The target is an RNase H type-1 domain-containing protein from Enterococcaceae.

Target sequence: MRNFMIKINTDASTHPKHKVSVGCFIIKKEDQTIVETFPLDATDNHVAEFQTMILALEYCLQNNWQKDLIFIYSDSSIVVKSFHKRYVKKDVFLPLLSKLLVLSQEFSDLTIEWIPQESNKMADHHAKQELKKELKRQKKSPK

Starting binder, the first reference for comparison: NPPGESRAERLARIRALRADFLKNNEIVMDRIVKKYGPDDPKAIALIRKILADIKYYSKIFERLLANA

Structure prediction before any mutation:
Amino acid sequence: MRNFMIKINTDASTHPKHKVSVGCFIIKKEDQTIVETFPLDATDNHVAEFQTMILALEYCLQNNWQKDLIFIYSDSSIVVKSFHKRYVKKDVFLPLLSKLLVLSQEFSDLTIEWIPQESNKMADHHAKQELKKELKRQKKSPK
Amino acid sequence: NPPGESRAERLARIRALRADFLKNNEIVMDRIVKKYGPDDPKAIALIRKILADIKYYSKIFERLLANA
């Protein structure tokens, strides 16, 4: 069986005053490293963390990696715990958790694990750098 | 997939996920309408995004049900 091991780090960064969020995922597959950063429409960092993991799984589906061995790492305890329990208390997270649960059904071997923030520095760095750029873009072209 | 899950059990589980997904999105859409009113541009934009999500995930459910 020719399956790859894929390791993905996710993180999000939110400026609560300006209500701007960005997400980042870093994918390591064989010798390849893919870094994607993107704006998010979330104003809550927990929502942004959910959205970032959802986008990472959608990216994997778009690349037809659903039969590979996939490990996704997040420093968000609410995302990881809610996924493992298949439950969240707050209604704002219900459709986000539902998306993760549905997407996970496409994958043969998906593991979602929590890691401390100190072990997620590269994804954190890229998310914070992109947040600074997004804030500058919004100052030049305010909505 | 849980070990030992039959095809019938897998179909039931996927259908339950679809029901929960739709219910959870309806809850959020109802709250948006209550907060802003149905004619507020913010409500309309947020609801359009949710409806687009429902349409996108409908294709995923079709695939999951066909492959069960």
């Amino acid at each position: 069986m020719r399956n790859f091991m894929i390791k993905i780090n996710t993180d999000a960064s939110t400026h609560p005053k300006h209500k701007v969020s960005v997400g980042c995922f870093i994918i390591k597959k064989e010798d390849q490293t893919i870094v994607e950063t993107f704006p998010l429409d979330a104003t809550d960092n927990h929502v942004a963390e959910f959205q970032t993991m959802i986008l990472a799984l959608e990216y994997c589906l778009q690349n037809n990696w659903q039969k590979d061995l996939i490990f996704i790492y997040s420093d968000s305890s609410i995302v990881v715990k809610s996924f493992h329990k298949r439950y969240v208390k707050k209604d704002v997270f219900l459709p986000l958790l539902s998306k993760l649960l549905v997407l996970s059904q496409e994958f043969s071997d998906l593991t979602i694990e929590w890691i401390p923030q100190e072990s997620n520095k590269m994804a954190d760095h890229h998310a914070k750098q992109e947040l600074k750029k997004e804030l500058k873009r919004q100052k030049k072209s305010p909505k | 997939n849980p070990p030992g899950e039959s095809r019938a059990e897998r179909l039931a589980r996927i259908r339950a996920l679809r029901a929960d997904f739709l219910k959870n999105n309806e809850i959020v859409m109802d709250r948006i309408v209550k907060k802003y009113g149905p004619d507020d541009p913010k409500a309309i934009a947020l609801i359009r995004k949710i409806l687009a999500d429902i349409k996108y995930y409908s294709k995923i459910f079709e695939r999951l049900l066909a492959n069960a």

All structures and binding outcomes here are computed predictions, and none comes from an assay.

## Design 1

F61→L with L64→H is a large predicted loss for binding. Both sit on binder helix 2. L61 keeps the phenylalanine's contact with target V102. L64 lies against target Q105 and E106, whereas H64 hydrogen-bonds to E106 and the Q105 backbone but packs only against Q105. Exposed hydrogen bonds compete with water and may be a poor trade for leucine's packing, though neither edit is tested alone. The reference stays.

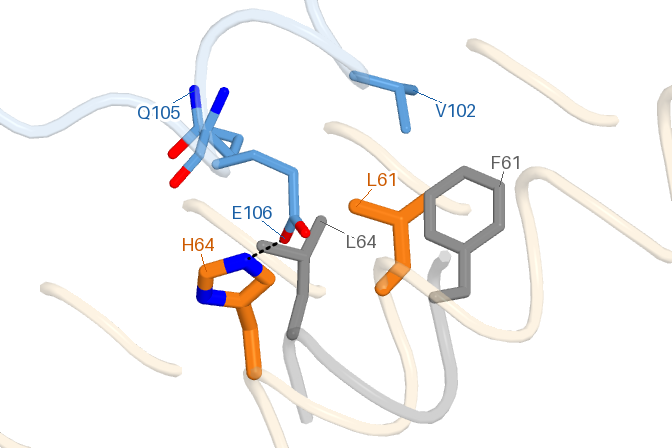
L64→H and F61→L beside target V102, Q105 and E106, with old side chains gray, new ones orange and target residues blue. Here and below, any dashes link polar atoms that lie close in one sampled model; only those that persist from model to model count as bonds in the text.

## Design 2

With P2→N and L46→E, the binder is predicted to bind more weakly than the reference. Neither position 2, in a loop, nor 46, on helix 2, holds a steady target contact before or after. Binder N24 loses its contact with target P95, but the contacts do not clearly explain the loss. Both edits are dropped.

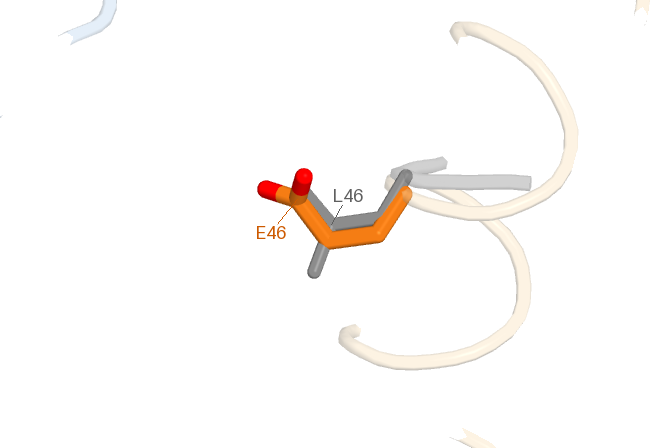
L46→E, with no target residue near enough to draw.

## Design 3

The short version for N24→A, L51→R and L64→H: much worse predicted binding. The binder can no longer be placed reliably. In the reference, N24 on helix 1 touches target L94 and P95 and hydrogen-bonds to S98, while L51 on helix 2 has no lasting contact. L64→H, which disturbs the packing against target Q105 and E106 in design 1, is a suspect again. Nothing carries forward.

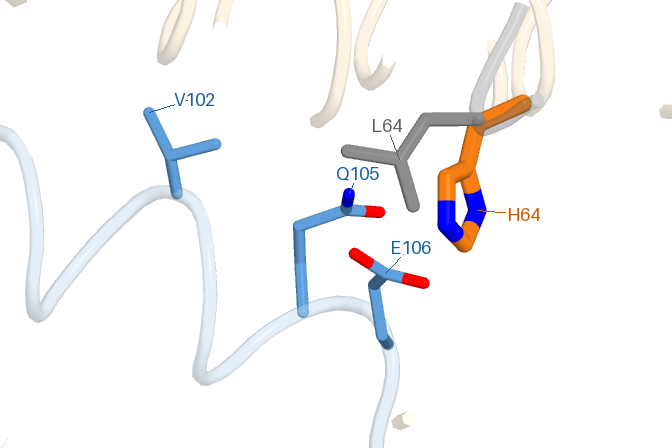
L64→H with target V102, Q105 and E106.

## Design 4

Combining L17→Q, K23→R and K49→A is a large loss for modelled binding. On helix 1, Q17 replaces leucine's packing against target Q105 with a hydrogen bond, and position 23 stays off the interface. On helix 2, A49 gives up lysine's salt bridge to target D41. Binder F21 also leaves target S98, while binder Y56 meets target E58. The lost packing and the lost charge pair could each contribute. The reference stands.

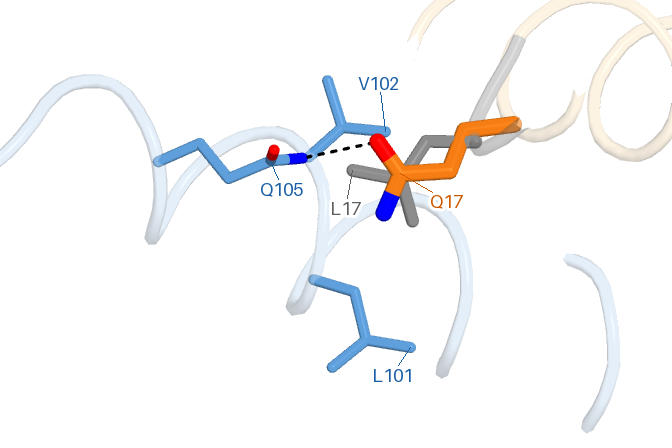
L17→Q with target L101, V102 and Q105.

## Design 5

With N25→Q and L46→E, the binder is expected to bind more weakly than the reference. N25 on helix 1 only grazes target P95, and the longer glutamine also grazes target K99. E46 brings a negative charge close to target D41, where leucine makes no steady contact. Repulsion is a plausible cause, although that close approach is absent in design 2, which shares the edit. Neither edit is kept.

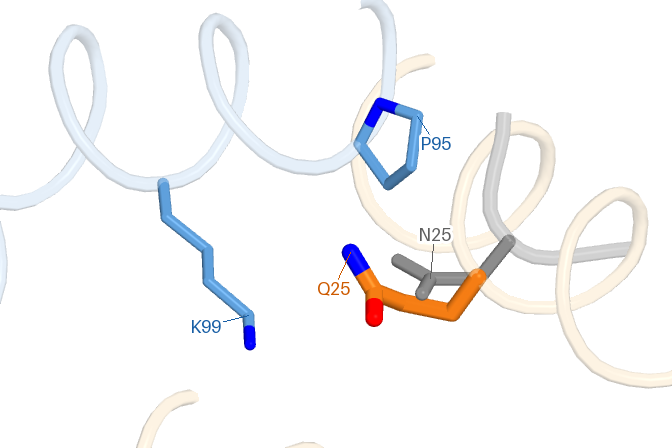
N25→Q with target P95 and K99.

## Design 6

The short version for N25→Q and L64→H: binding is predicted to be far weaker. No reliable pose emerges, so the new contacts are unknown. Binder N25 has only a glancing contact with target P95 to lose, whereas L64 rests on target Q105 and E106, making histidine the likelier cause. The reference is unchanged.

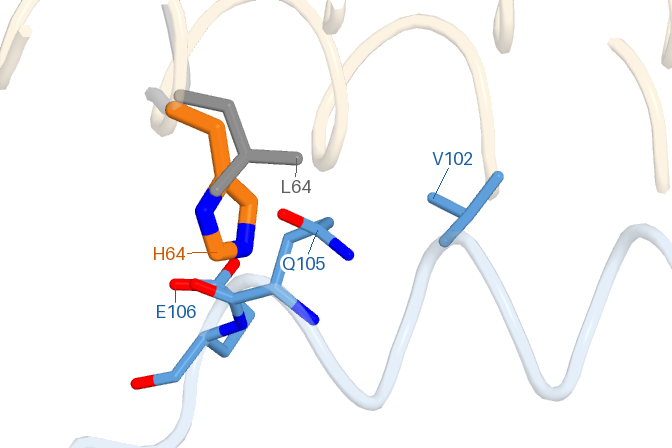
L64→H laid onto the reference pose, with target V102, Q105 and E106.

## Design 7

N24→A with L64→H is a large predicted loss for binding. Alanine cannot make asparagine's side-chain hydrogen bond to target S98, and the binder's placement is uncertain. Designs 1, 3, 6 and 7 share only L64→H, which suggests that the carbon stretches of target Q105 and E106 suit leucine better than a polar ring. Both edits are discarded.

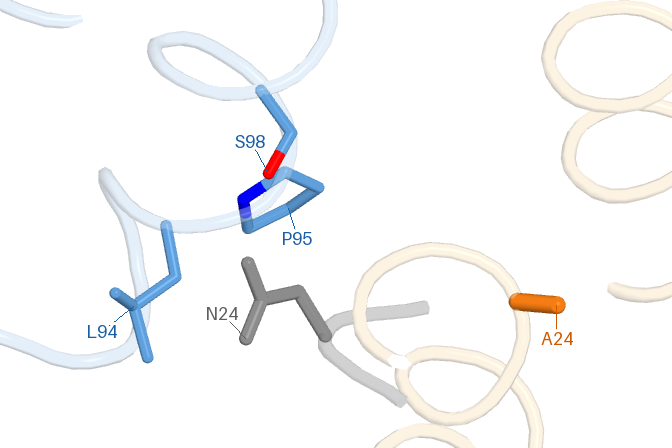
N24→A laid onto the reference pose, with target L94, P95 and S98.

## Design 8

With L17→I and Y57→D, computed binding is far weaker than the reference's. There is no dependable pose. In the reference, L17 touches target Q105, while Y57 on helix 2 lies across target K99, V102 and L103 and hydrogen-bonds to E58. Aspartate is probably too short to cover that patch and may repel E58, though the branched isoleucine could also contribute. The reference stays.

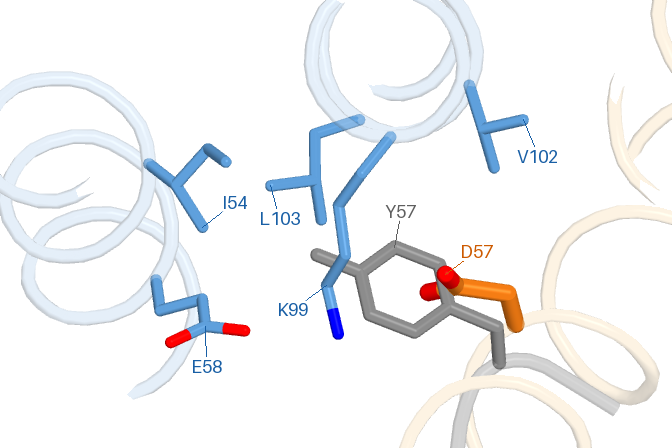
Y57→D with target I54, E58, K99, V102 and L103.

## Design 9

The short version for R13→T, I60→N and F61→Y: no real change in expected binding. The pose, however, is different. In the reference, R13 on helix 1 hydrogen-bonds to target Q105, and I60 and F61 on helix 2 touch target E106 and V102 respectively.

Now T13 brushes target S77 and K81, and N60 meets target P116 and hydrogen-bonds to S119. Binder Y61 rests on target W114 and P116 and hydrogen-bonds to the W114 backbone. Because this is another surface, the tie says little about tolerance at the original site. The edits are not kept.

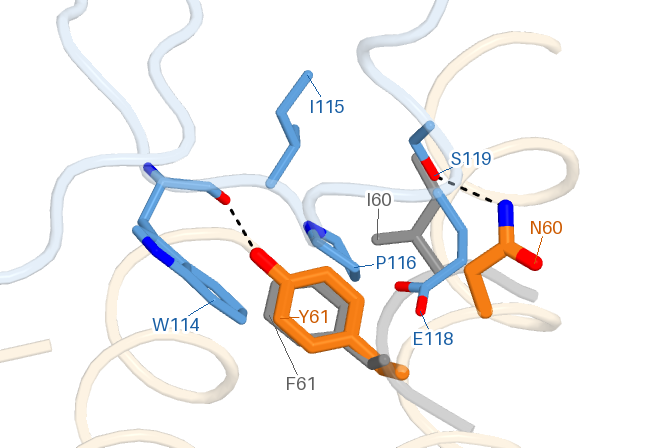
I60→N and F61→Y with target W114, P116 and S119, the old binder laid onto the new pose.

## Design 10

Combining N24→A, N25→Q and V28→A is a predicted gain for binding. All three lie on helix 1. A24 keeps target L94 but gives up P95 and the hydrogen bond to S98. Binder Q25 takes over that bond, and A28 retains valine's contact with target P95.

Binder L17 and F21 now reach target V102, and binder I27 meets target D91, although binder R31 loses its salt bridge to D91. Smaller side chains may let the helix settle better while glutamine supplies the polar contact, but no single edit can be credited. This design becomes the reference.

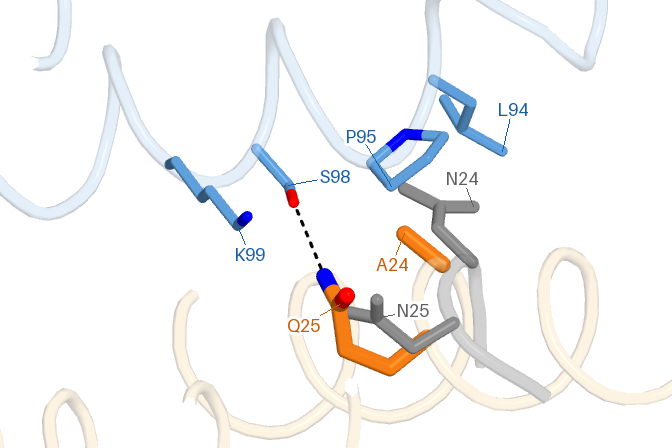
N24→A and N25→Q with target L94, P95, S98 and K99.

## Design 11

With R13→S, L17→W and R63→H, the binder is predicted to bind far more weakly than the new reference. Its pose is unresolved. Serine is probably too short for R13's hydrogen bond to target Q105, and tryptophan may crowd L17's place against target L101, V102 and Q105. On helix 2, a mostly neutral histidine is unlikely to preserve R63's salt bridge to target E106. All three are dropped.

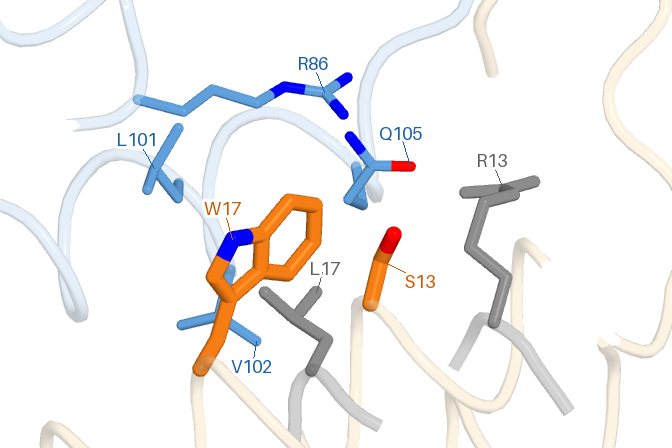
L17→W and R13→S with target R86, L101, V102 and Q105.

## Design 12

The short version for Q25→I, Y56→N and Y57→R: much worse modelled binding. Without a trustworthy pose, only the old contacts offer clues. Isoleucine cannot supply Q25's hydrogen bond to target S98. Helix 2 also loses both tyrosines that meet target E58, and R57 would put a positive charge near target K99. Design 10 remains the reference.

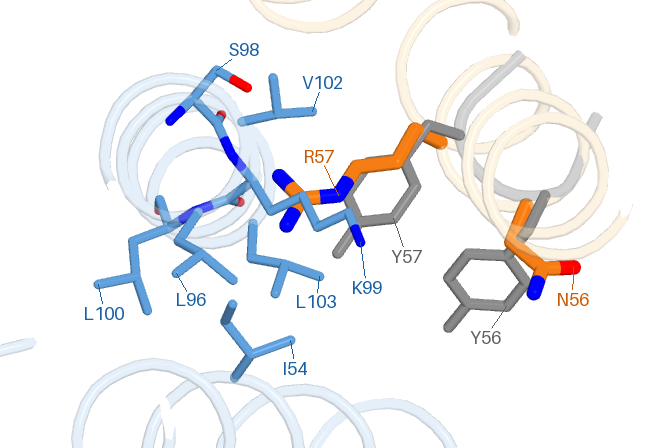
Y57→R and Y56→N laid onto the reference pose, with target residues including I54, K99, V102 and L103.

## Design 13

Q25→I with I60→F is a large loss for computed binding. The binder finds no convincing placement. As in design 12, position 25 can no longer hydrogen-bond to target S98. Phenylalanine may also be too bulky where I60 fits against target V102 and E106, and the two effects cannot be separated. Neither edit carries forward.

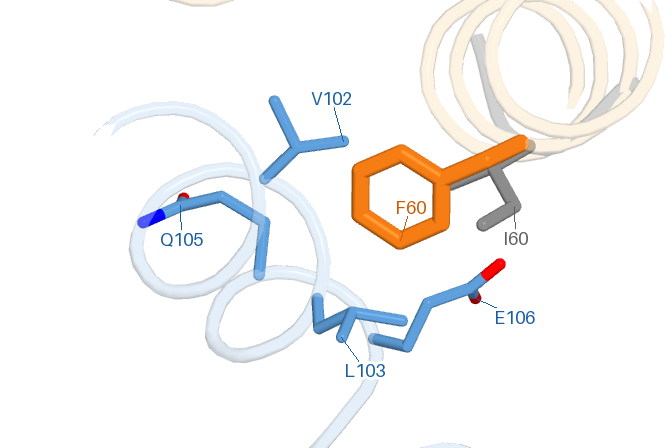
I60→F laid onto the reference pose, with target V102, L103, Q105 and E106.

## Design 14

With L17→F, D53→N and I60→F, the binder is expected to bind far more weakly than the reference. The pose is again uncertain. D53 on helix 2 lies against target K99 and forms a salt bridge with it, which neutral asparagine cannot do. Binder L17 and I60 both touch target V102, so two added rings may overcrowd that spot. The reference stands.

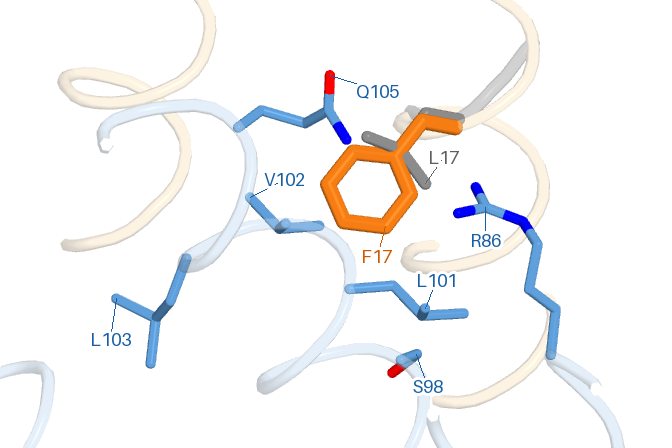
L17→F laid onto the reference pose, with target residues including L101, V102 and Q105.

## Design 15

The short version for L51→R and F61→L: better predicted binding. Binder position 51 has no steady target contact either way, and L61 touches target V102 as phenylalanine does, so the contacts leave the gain unexplained. Each edit appears earlier alongside L64→H, in designs 1 and 3, which strengthens the case against that histidine. Both are kept, and this design becomes the reference.

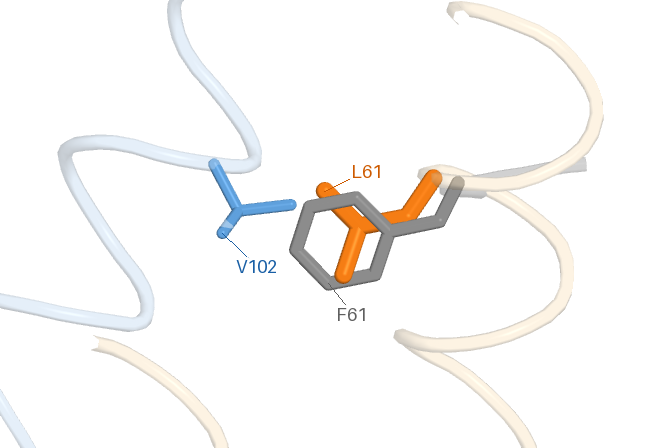
F61→L with target V102.

## Design 16

Combining R10→Q, F21→N and A24→F is a large predicted loss for binding. These helix 1 edits come with a different pose. Q10 loses arginine's faint contact with target Q105. N21 gives up the ring's packing against target S98 and V102, instead touching target L101 and hydrogen-bonding to its backbone and to target R86 and Q105.

Binder F24 spreads from target L94 onto R86, L97, S98 and L101. Its bulk may displace the helix just as F21's support is removed, and the new contacts apparently do not compensate. The edits are dropped.

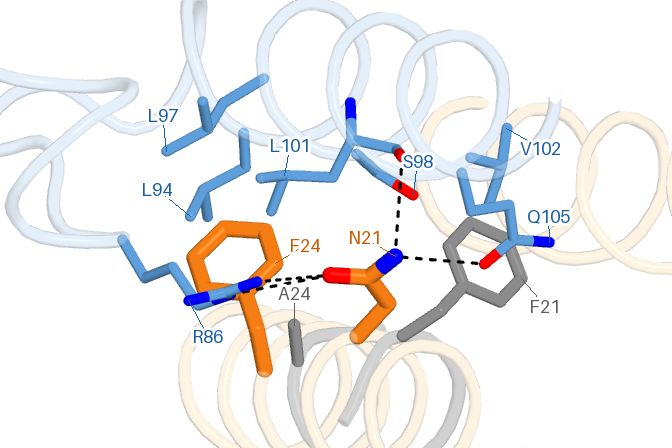
A24→F and F21→N with target residues including R86, L94, S98 and L101, the old binder laid onto the new pose.

## Design 17

With A28→W, Y57→Q and L61→I, modelled binding is far weaker than the reference's. The pose shifts. W28 touches target V92 as well as P95, and I61 stays on target V102. Q57 also keeps V102 but loses tyrosine's contacts with target K99 and L103 and its hydrogen bond to E58. That loss is a plausible cause, consistent with designs 8 and 12, though Y57 is never edited alone. The reference stays.

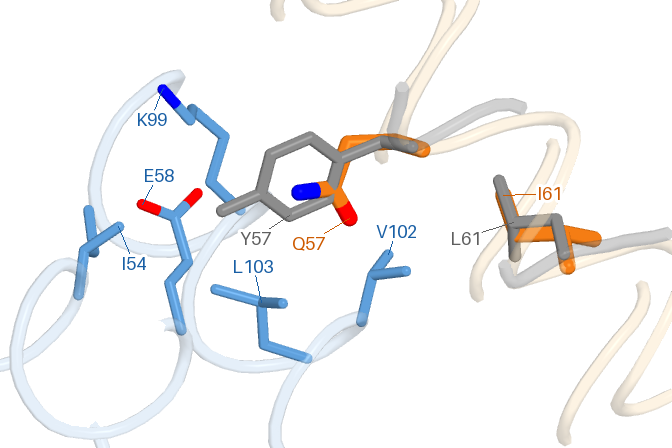
Y57→Q and L61→I with target I54, E58, K99, V102 and L103.

## What the predictions favor

Design 15 is the best overall, with a confidently modelled interface and far better predicted binding than the start. It carries N24→A, N25→Q, V28→A, L51→R and F61→L.

Final sequence: NPPGESRAERLARIRALRADFLKAQEIAMDRIVKKYGPDDPKAIALIRKIRADIKYYSKILERLLANA

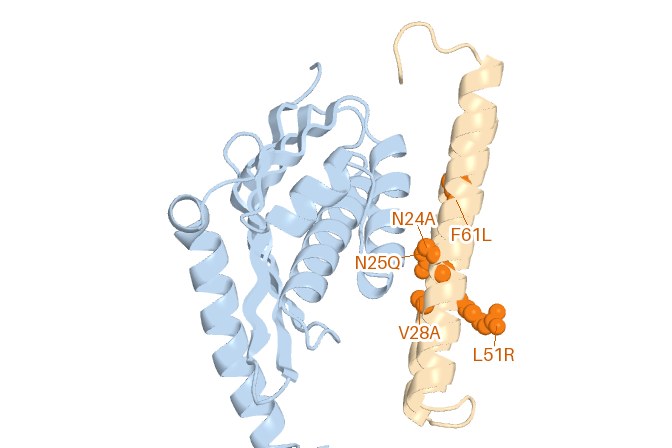
The final complex, with the target pale blue, the binder pale orange and side chains that differ from the start as orange spheres.

Because edits come in groups, preferences at single positions are inferences. The predictions favor a nonpolar cluster around target V102, made of binder L17, F21, Y57, I60 and L61, with L64 alongside on target Q105 and E106. Tyrosine suits position 57 because its ring covers the patch while it also hydrogen-bonds to target E58. Facing target L94 and P95, they favor small residues at binder positions 24 and 28, together with a glutamine at 25 that bonds to target S98.

Around this core, the favored binder pairs K49 with target D41, D53 with target K99 and R63 with target E106, and its R13 hydrogen-bonds to target Q105. The predictions argue against histidine at 64, glutamate at 46, isoleucine at 25 and replacing Y57, and more tentatively against aromatic bulk at 17, 24, 28 or 60.